Reading an antibody interface with a bacterial DUF433 protein

The starting design is an antibody Fv that sits against helices and neighbouring loops of a bacterial DUF433 domain-containing protein. Every pose and binding verdict here comes from structure prediction, and none has been measured.

Target: MTLHERIVRDPVICGGQPTFRGTRVLLRTVLGYLAHGERTETLLSDFPTLTEDDVRAAIAFAAASAAEDLPAPPPAPKDLKVA

Starting design: VH: QVQLVQSGAEVKKPGSSVKVSCKASGYILYLRAMHWVRQAPGQGLEWIGYIFLLQGSIEYNQKFKDKATITADESTNTAYMELSSLRSEDTAVYYCARLSLDDHYWGQGTLVTVSS VL: DIQMTQSPSTLSASVGDRVTITCSASSSVKWLHWYQQKPGKAPKLLIYTASKLASGVPARFSGSGSGTEFTLTISSLQPDDFATYYCHQFDVFLTTFGQGTKVEVK

The predicted pose of the binder on its target:
Amino acid sequence: MTLHERIVRDPVICGGQPTFRGTRVLLRTVLGYLAHGERTETLLSDFPTLTEDDVRAAIAFAAASAAEDLPAPPPAPKDLKVA
Amino acid sequence: QVQLVQSGAEVKKPGSSVKVSCKASGYILYLRAMHWVRQAPGQGLEWIGYIFLLQGSIEYNQKFKDKATITADESTNTAYMELSSLRSEDTAVYYCARLSLDDHYWGQGTLVTVSS
Amino acid sequence: DIQMTQSPSTLSASVGDRVTITCSASSSVKWLHWYQQKPGKAPKLLIYTASKLASGVPARFSGSGSGTEFTLTISSLQPDDFATYYCHQFDVFLTTFGQGTKVEVK
Repeated sequence: MTLHERIVRDPVICGGQPTFRGTRVLLRTVLGYLAHGERTETLLSDFPTLTEDDVRAAIAFAAASAAEDLPAPPPAPKDLKVA
Repeated sequence: QVQLVQSGAEVKKPGSSVKVSCKASGYILYLRAMHWVRQAPGQGLEWIGYIFLLQGSIEYNQKFKDKATITADESTNTAYMELSSLRSEDTAVYYCARLSLDDHYWGQGTLVTVSS
Repeated sequence: DIQMTQSPSTLSASVGDRVTITCSASSSVKWLHWYQQKPGKAPKLLIYTASKLASGVPARFSGSGSGTEFTLTISSLQPDDFATYYCHQFDVFLTTFGQGTKVEVK
């Protein structure tokens, strides 16, 4: 199973939000753990239905999103004086 | 380290409500599910439900859907469970618990006594 | 929903006895734990994932089993072991307890 196949949407699971295949664990939950500095070992103890490959899939998803979907920087203020 | 400290015992009349608190220390409550479990006198453990803020979910045992309301305050790292329309059958010790594969932490329990 | 049934419900034993408690689940359980509980106290984790000892638990406690059938064994009962024991199915989104087995003085 490739990394991108591990993240799925099923309308009857968590309202169709991205989850790890075969679980009710949201993609955002894993990304939230990582963003708060939690170790992979702790994450897998809290969610033992997940594997290390699921954690890698979450990171790969975030990396792909960063390449495509990051917000543009805000426009410069209209009254900004450029020297 | 991880510690769950619950509010003190309560004596309530039938028809009233009670709110039990569970203050977590040693970890961030937002990141993990907090479960509530009760034990009536001389009886076994019954799961009531959980709150899991990061996952964005609150779920209840069907038996308790109309009895219990579980909430949490992220800023105080405290979970709450409110029991409504109390009856004598609701007399029990109520526990909060953080459960994982190999780490289990329980509050000390809160005795709620419902009597006329 | 998984239902878990312990056997026996009550067990009378003497210090030094070998004690065996079973837990049967209505469907396969991946993560089964055993708790010990004494009156007025919160449950204490003894065994996690069917067979692993929790920190500080004496070696006289052991667990075995998989799927739907699990066993907790106390190899030589000590005075401190008179208590109620629960099997517990762990799931972060749902948890279930067996009805308990009380081990009492014969």

Binder residues are marked HC (heavy chain) or LC (light chain) and numbered sequentially along each chain; unmarked residues are the target's. HC CDR-H1 lies against Y33, H36 and E38, while CDR-H2 covers much of R24 to Y33. CDR-H3 meets S45, D46 and P48, and the light chain touches R24, V25, F47 and P48. Each mutant is compared with the baseline, the best design so far.

How does HC E59Y + HC L101I look for binding? Poor; predicted binding deteriorates sharply. HC E59 forms a salt bridge with R24, which neutral tyrosine cannot reproduce. HC L101 rests on S45 and P48 and hydrogen-bonds to S45, backbone to backbone. The mutant has no reliable pose, and either swap could be responsible.

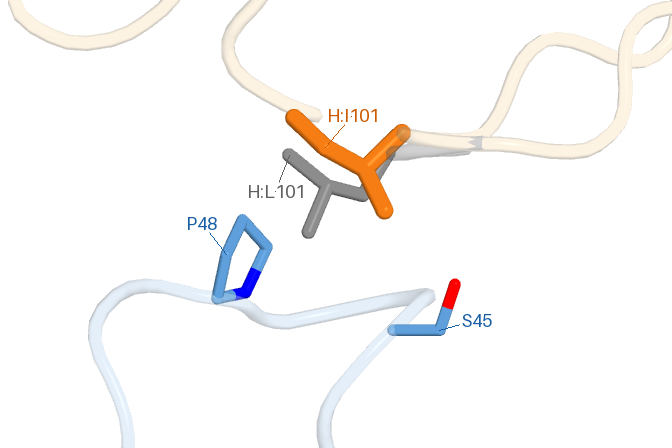
HC L101I overlaid on the baseline pose near S45 and P48, with the old side chain gray, the new one orange and target residues blue. Dashes in these pictures mark polar contacts in a single prediction; only those that persist from model to model count as bonds in the text.

Does HC L54P + HC Q55H compromise binding? Yes, severely, in the prediction. HC L54 nestles against T29, G32 and Y33, and HC Q55 hydrogen-bonds to T29 and the backbone of R24 and L26. Both bond to R28 through their own backbones. No convincing pose emerges, perhaps because stiff proline and ring-shaped histidine cannot maintain this network.

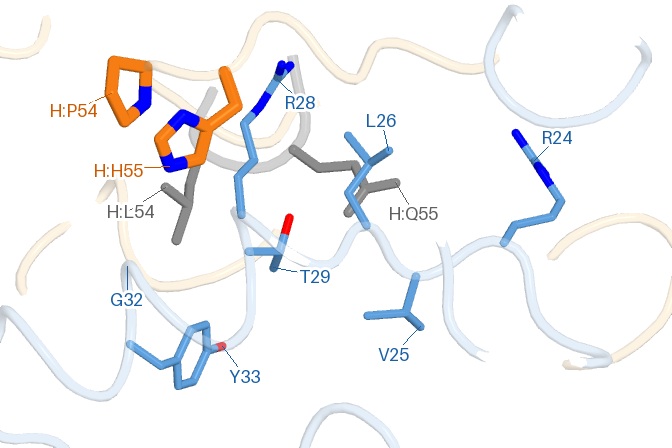
HC L54P + HC Q55H overlaid on the baseline pose near R24, L26, R28 and T29.

Can I order HC F52Y + HC L101F without worrying about losing binding? No, expect a steep drop. HC F52 lies against T29 and F47, and HC L101 against S45 and P48. Both swaps add bulk that may not fit, though without a dependable pose this is only a guess.

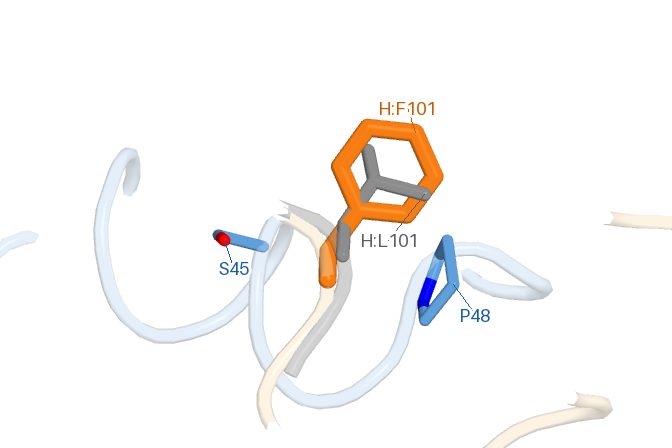
HC L101F overlaid on the baseline pose beside S45 and P48.

After HC Q55I + HC L101S, does the binder attach better? No, it is predicted to attach far less well, and its placement becomes uncertain. Isoleucine lacks the amide with which HC Q55 bonds to the target, while serine offers P48 little of leucine's nonpolar surface. Either loss could matter.

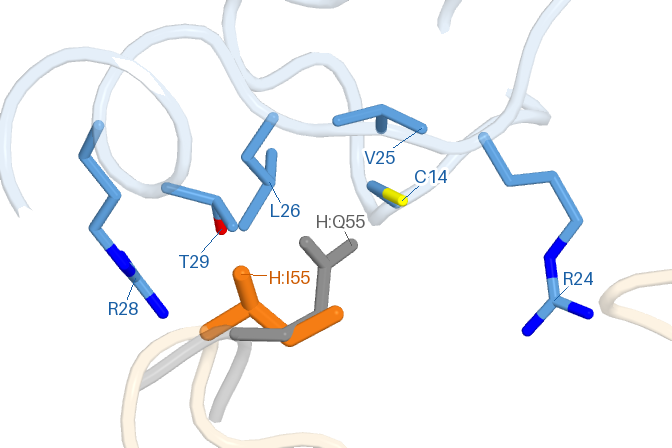
HC Q55I overlaid on the baseline pose near R24, L26, R28 and T29.

What is the outlook for HC R32K? Promising: predicted binding improves. Lysine keeps arginine's salt bridges to E38 and D46 and also leans on Y33. Nearby, HC R98 gains a salt bridge to D46 and HC S100 a hydrogen bond to S45. The slimmer cation may let its neighbours settle around this acidic patch. This mutant becomes the baseline.

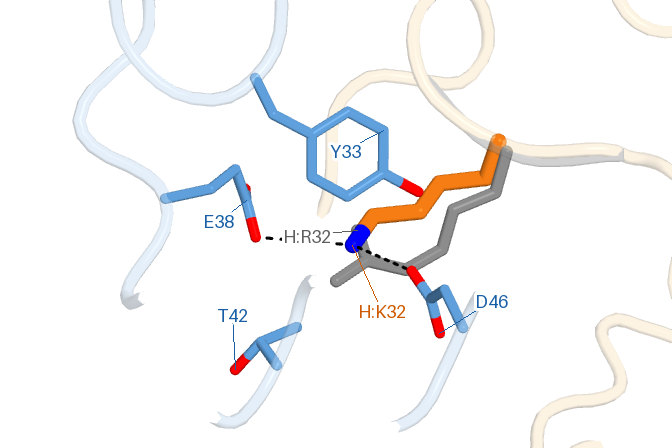
HC R32K among Y33, E38, T42 and D46.

Tell me if HC L101D + LC V92F compromises binding. It does, heavily, according to the model. Aspartate bonds to T42 and still touches S45, but gives up leucine's P48 contact and backbone bond to S45. LC F92 meets F47 just as valine did. HC L31 also loses its bond to Y33. Those losses plausibly outweigh the gains.

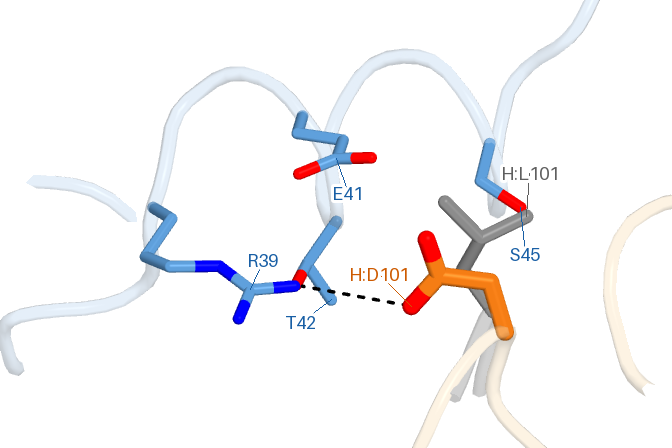
HC L101D near T42 and S45, with the old binder overlaid on the new pose.

Is LC V92P + LC F93Y safe to order? No, binding is expected to fall a long way. Proline leaves valine's contact with F47 and only grazes D46 and P48. Tyrosine bonds to the backbone of R24 and V25 but loses phenylalanine's packing on V25, and the HC E59 salt bridge to R24 disappears. New hydrogen bonds need not repay lost contacts.

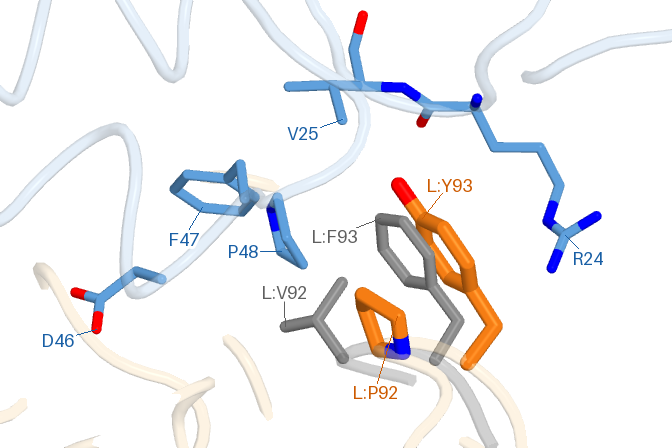
LC V92P + LC F93Y near R24, V25, F47 and P48.

Does HC F52Y alone make the binder attach better? No, it attaches less well in the prediction. The ring keeps F47 but leaves T29. Since only a hydroxyl is added, that group may be awkward to accommodate here.

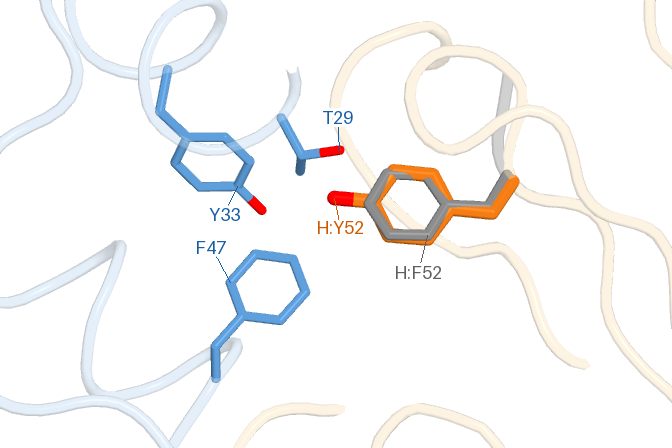
HC F52Y beside T29, Y33 and F47.

How does HC L54P + LC F90Y look? Unfavorable; computed binding declines. Proline keeps the R28 backbone bond and T29 contact, but not leucine's reach to G32 and Y33. Tyrosine gives up phenylalanine's contact with P48 and merely brushes D46. The binder shifts and HC K32 loses its bridge to D46, so the cost may be spread across the interface.

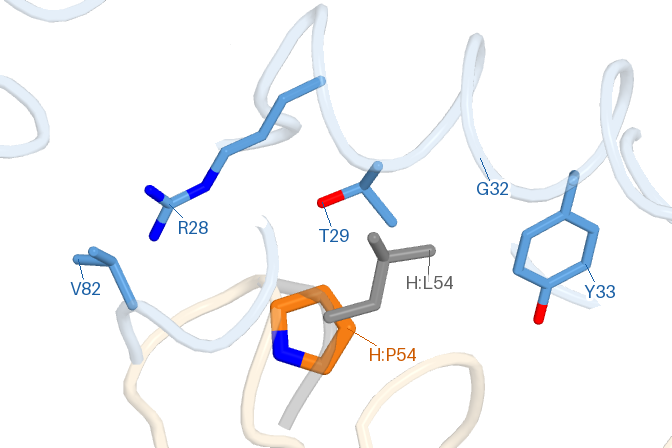
HC L54P near R28, T29, G32 and Y33.

Would LC F93K compromise binding? Yes, the predicted loss is large. Phenylalanine covers R24 and V25, whereas lysine finds no lasting contact and the binder moves. A positive charge beside R24 is probably a poor substitute for a flat ring.

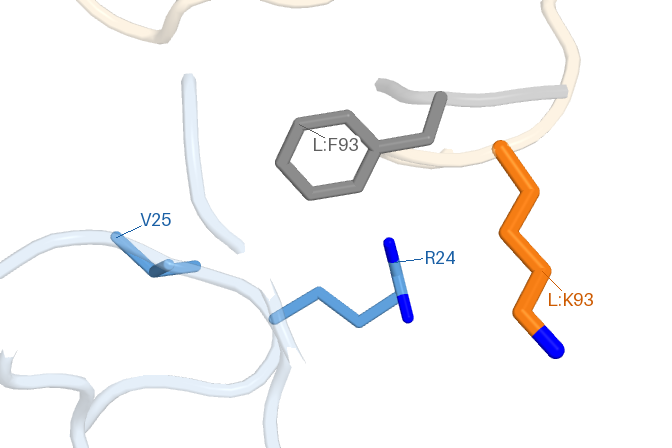
LC F93K beside R24 and V25.

Can I order HC G56Q + LC F93E without risking binding? No, it is predicted to drop sharply. Where glycine skims R28, glutamine rests on it and bonds to Q17. Glutamate forms a salt bridge with R24, but the ring's V25 contact goes, as does the HC E59 bridge to R24. The new charge may simply displace an existing partner.

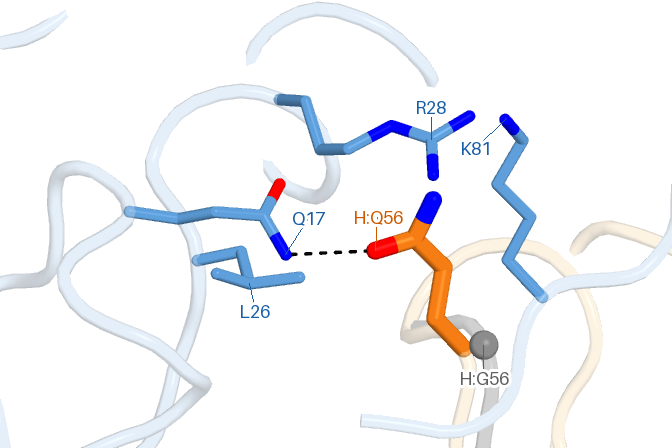
HC G56Q near Q17 and R28, with the old binder overlaid on the new pose.

Could you say whether LC F93H helps the binder attach? It doesn't; modelled attachment is much weaker. Histidine retains R24 but loses V25. This single swap suggests that a smaller, more polar ring covers the patch inadequately.

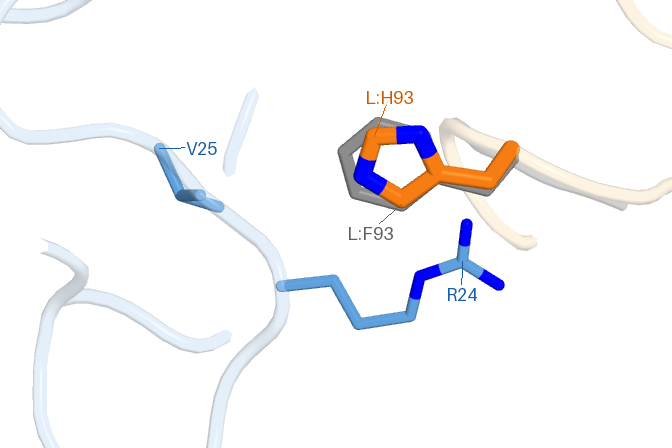
LC F93H beside R24 and V25.

What are the prospects for HC L101I + LC F93L? Poor; predicted binding deteriorates greatly, with no trustworthy pose. Both swaps stay hydrophobic, but one moves a branch toward the backbone beside S45 and P48, and the other removes the ring over R24 and V25. Shape seems to matter at one or both sites.

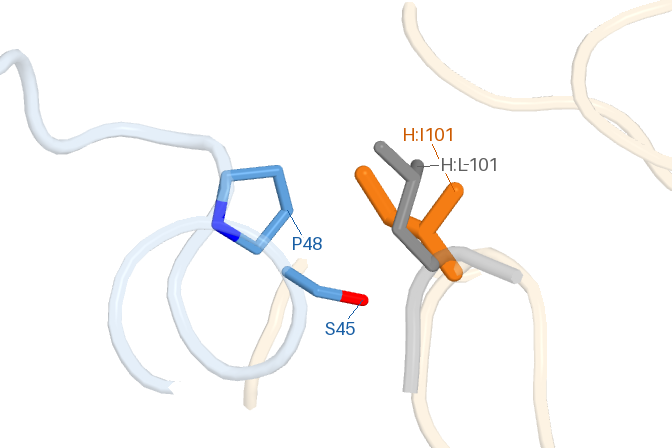
HC L101I beside S45 and P48.

Tell me whether HC Q55L + LC W31Y hurts binding. Yes, it is predicted to suffer badly, and the model cannot settle on a pose. Leucine cannot make glutamine's side-chain hydrogen bonds, and tyrosine is smaller than the tryptophan lying on P48 and T49. Their separate costs are unknown.

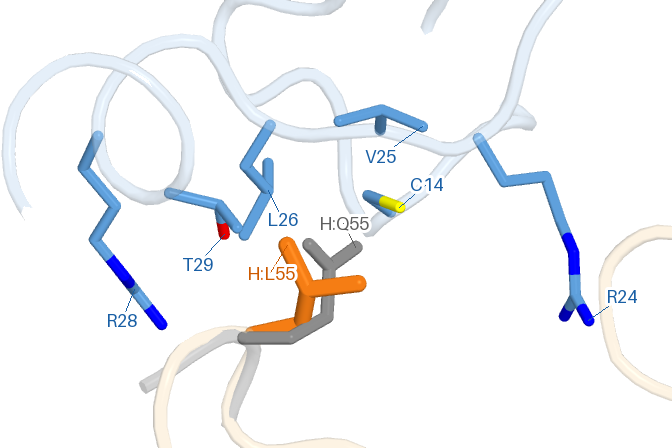
HC Q55L overlaid on the baseline pose near R24, L26, R28 and T29.

Could I order HC F52N + HC D102N without losing binding? Yes, it is expected to hold about steady. HC N52 hardly reaches F47 and leaves T29. HC N102 keeps aspartate's hydrogen bond to S45, adds another through its backbone and presses against that serine, while HC K32 loses its D46 bridge. Gains and losses may cancel, and the baseline stays.

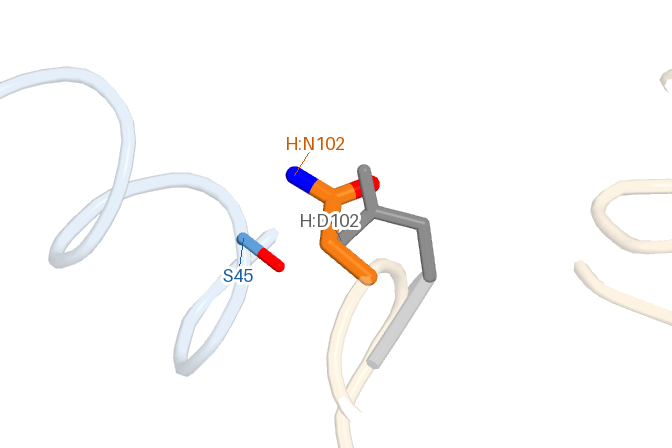
HC D102N beside S45.

With HC L54I + HC D102N, does the binder attach better? Yes, the model says it does. Isoleucine keeps the R28 backbone bond and T29 contact and now leans on R28, while HC L31 picks up the vacated G32 and Y33. Asparagine again adds a backbone bond to S45, and shedding a negative charge near D46 may help. Neither swap is tested alone, so both enter the baseline with shared credit.

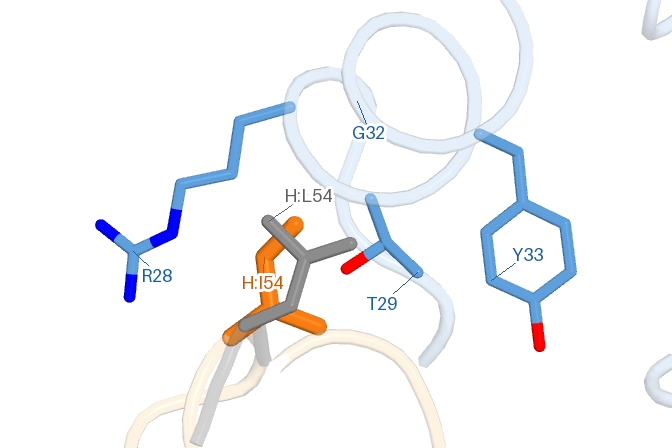
HC L54I among R28, T29, G32 and Y33.

How does LC F90W + LC F93W look for binding? Good: the prediction improves. LC F90 has no steady contact in this baseline, but tryptophan reaches P48, which LC V92 now touches too. LC W93 preserves the packing on both R24 and V25. Broader rings probably fill these surfaces better, though their contributions cannot be separated. Both are kept.

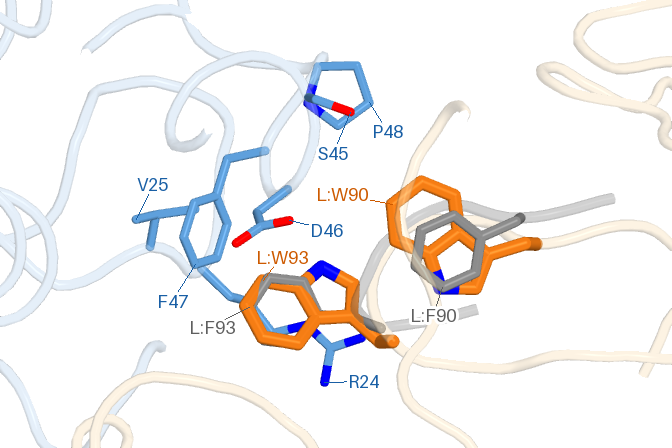
LC F90W + LC F93W near R24, V25, F47 and P48.

The best design overall carries HC R32K + HC L54I + HC D102N + LC F90W + LC F93W. It has a confidently modelled interface and is predicted to bind far better than the start.

Final design: VH: QVQLVQSGAEVKKPGSSVKVSCKASGYILYLKAMHWVRQAPGQGLEWIGYIFLIQGSIEYNQKFKDKATITADESTNTAYMELSSLRSEDTAVYYCARLSLNDHYWGQGTLVTVSS VL: DIQMTQSPSTLSASVGDRVTITCSASSSVKWLHWYQQKPGKAPKLLIYTASKLASGVPARFSGSGSGTEFTLTISSLQPDDFATYYCHQWDVWLTTFGQGTKVEVK

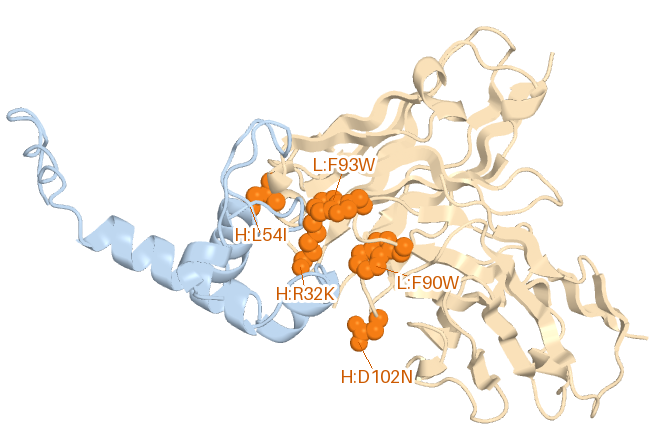
The final complex, with the target pale blue, the binder pale orange and side chains that differ from the start as orange spheres.

For this target, the predictions favor a large aromatic at LC 93 covering both R24 and V25, and tryptophans at LC 31 and LC 90 around P48. They favor lysine at HC 32 facing E38 and D46, glutamate at HC 59 facing R24, and isoleucine at HC 54 together with asparagine at HC 102.

They also favor keeping HC Q55 for its hydrogen bonds around R24 to T29, and HC L101 against S45 and P48. Every mutant altering either fares far worse, although always with a second swap present. The predictions discourage charged or smaller side chains at LC 93, tyrosine at HC 52 and, less certainly, proline at HC 54 or LC 92.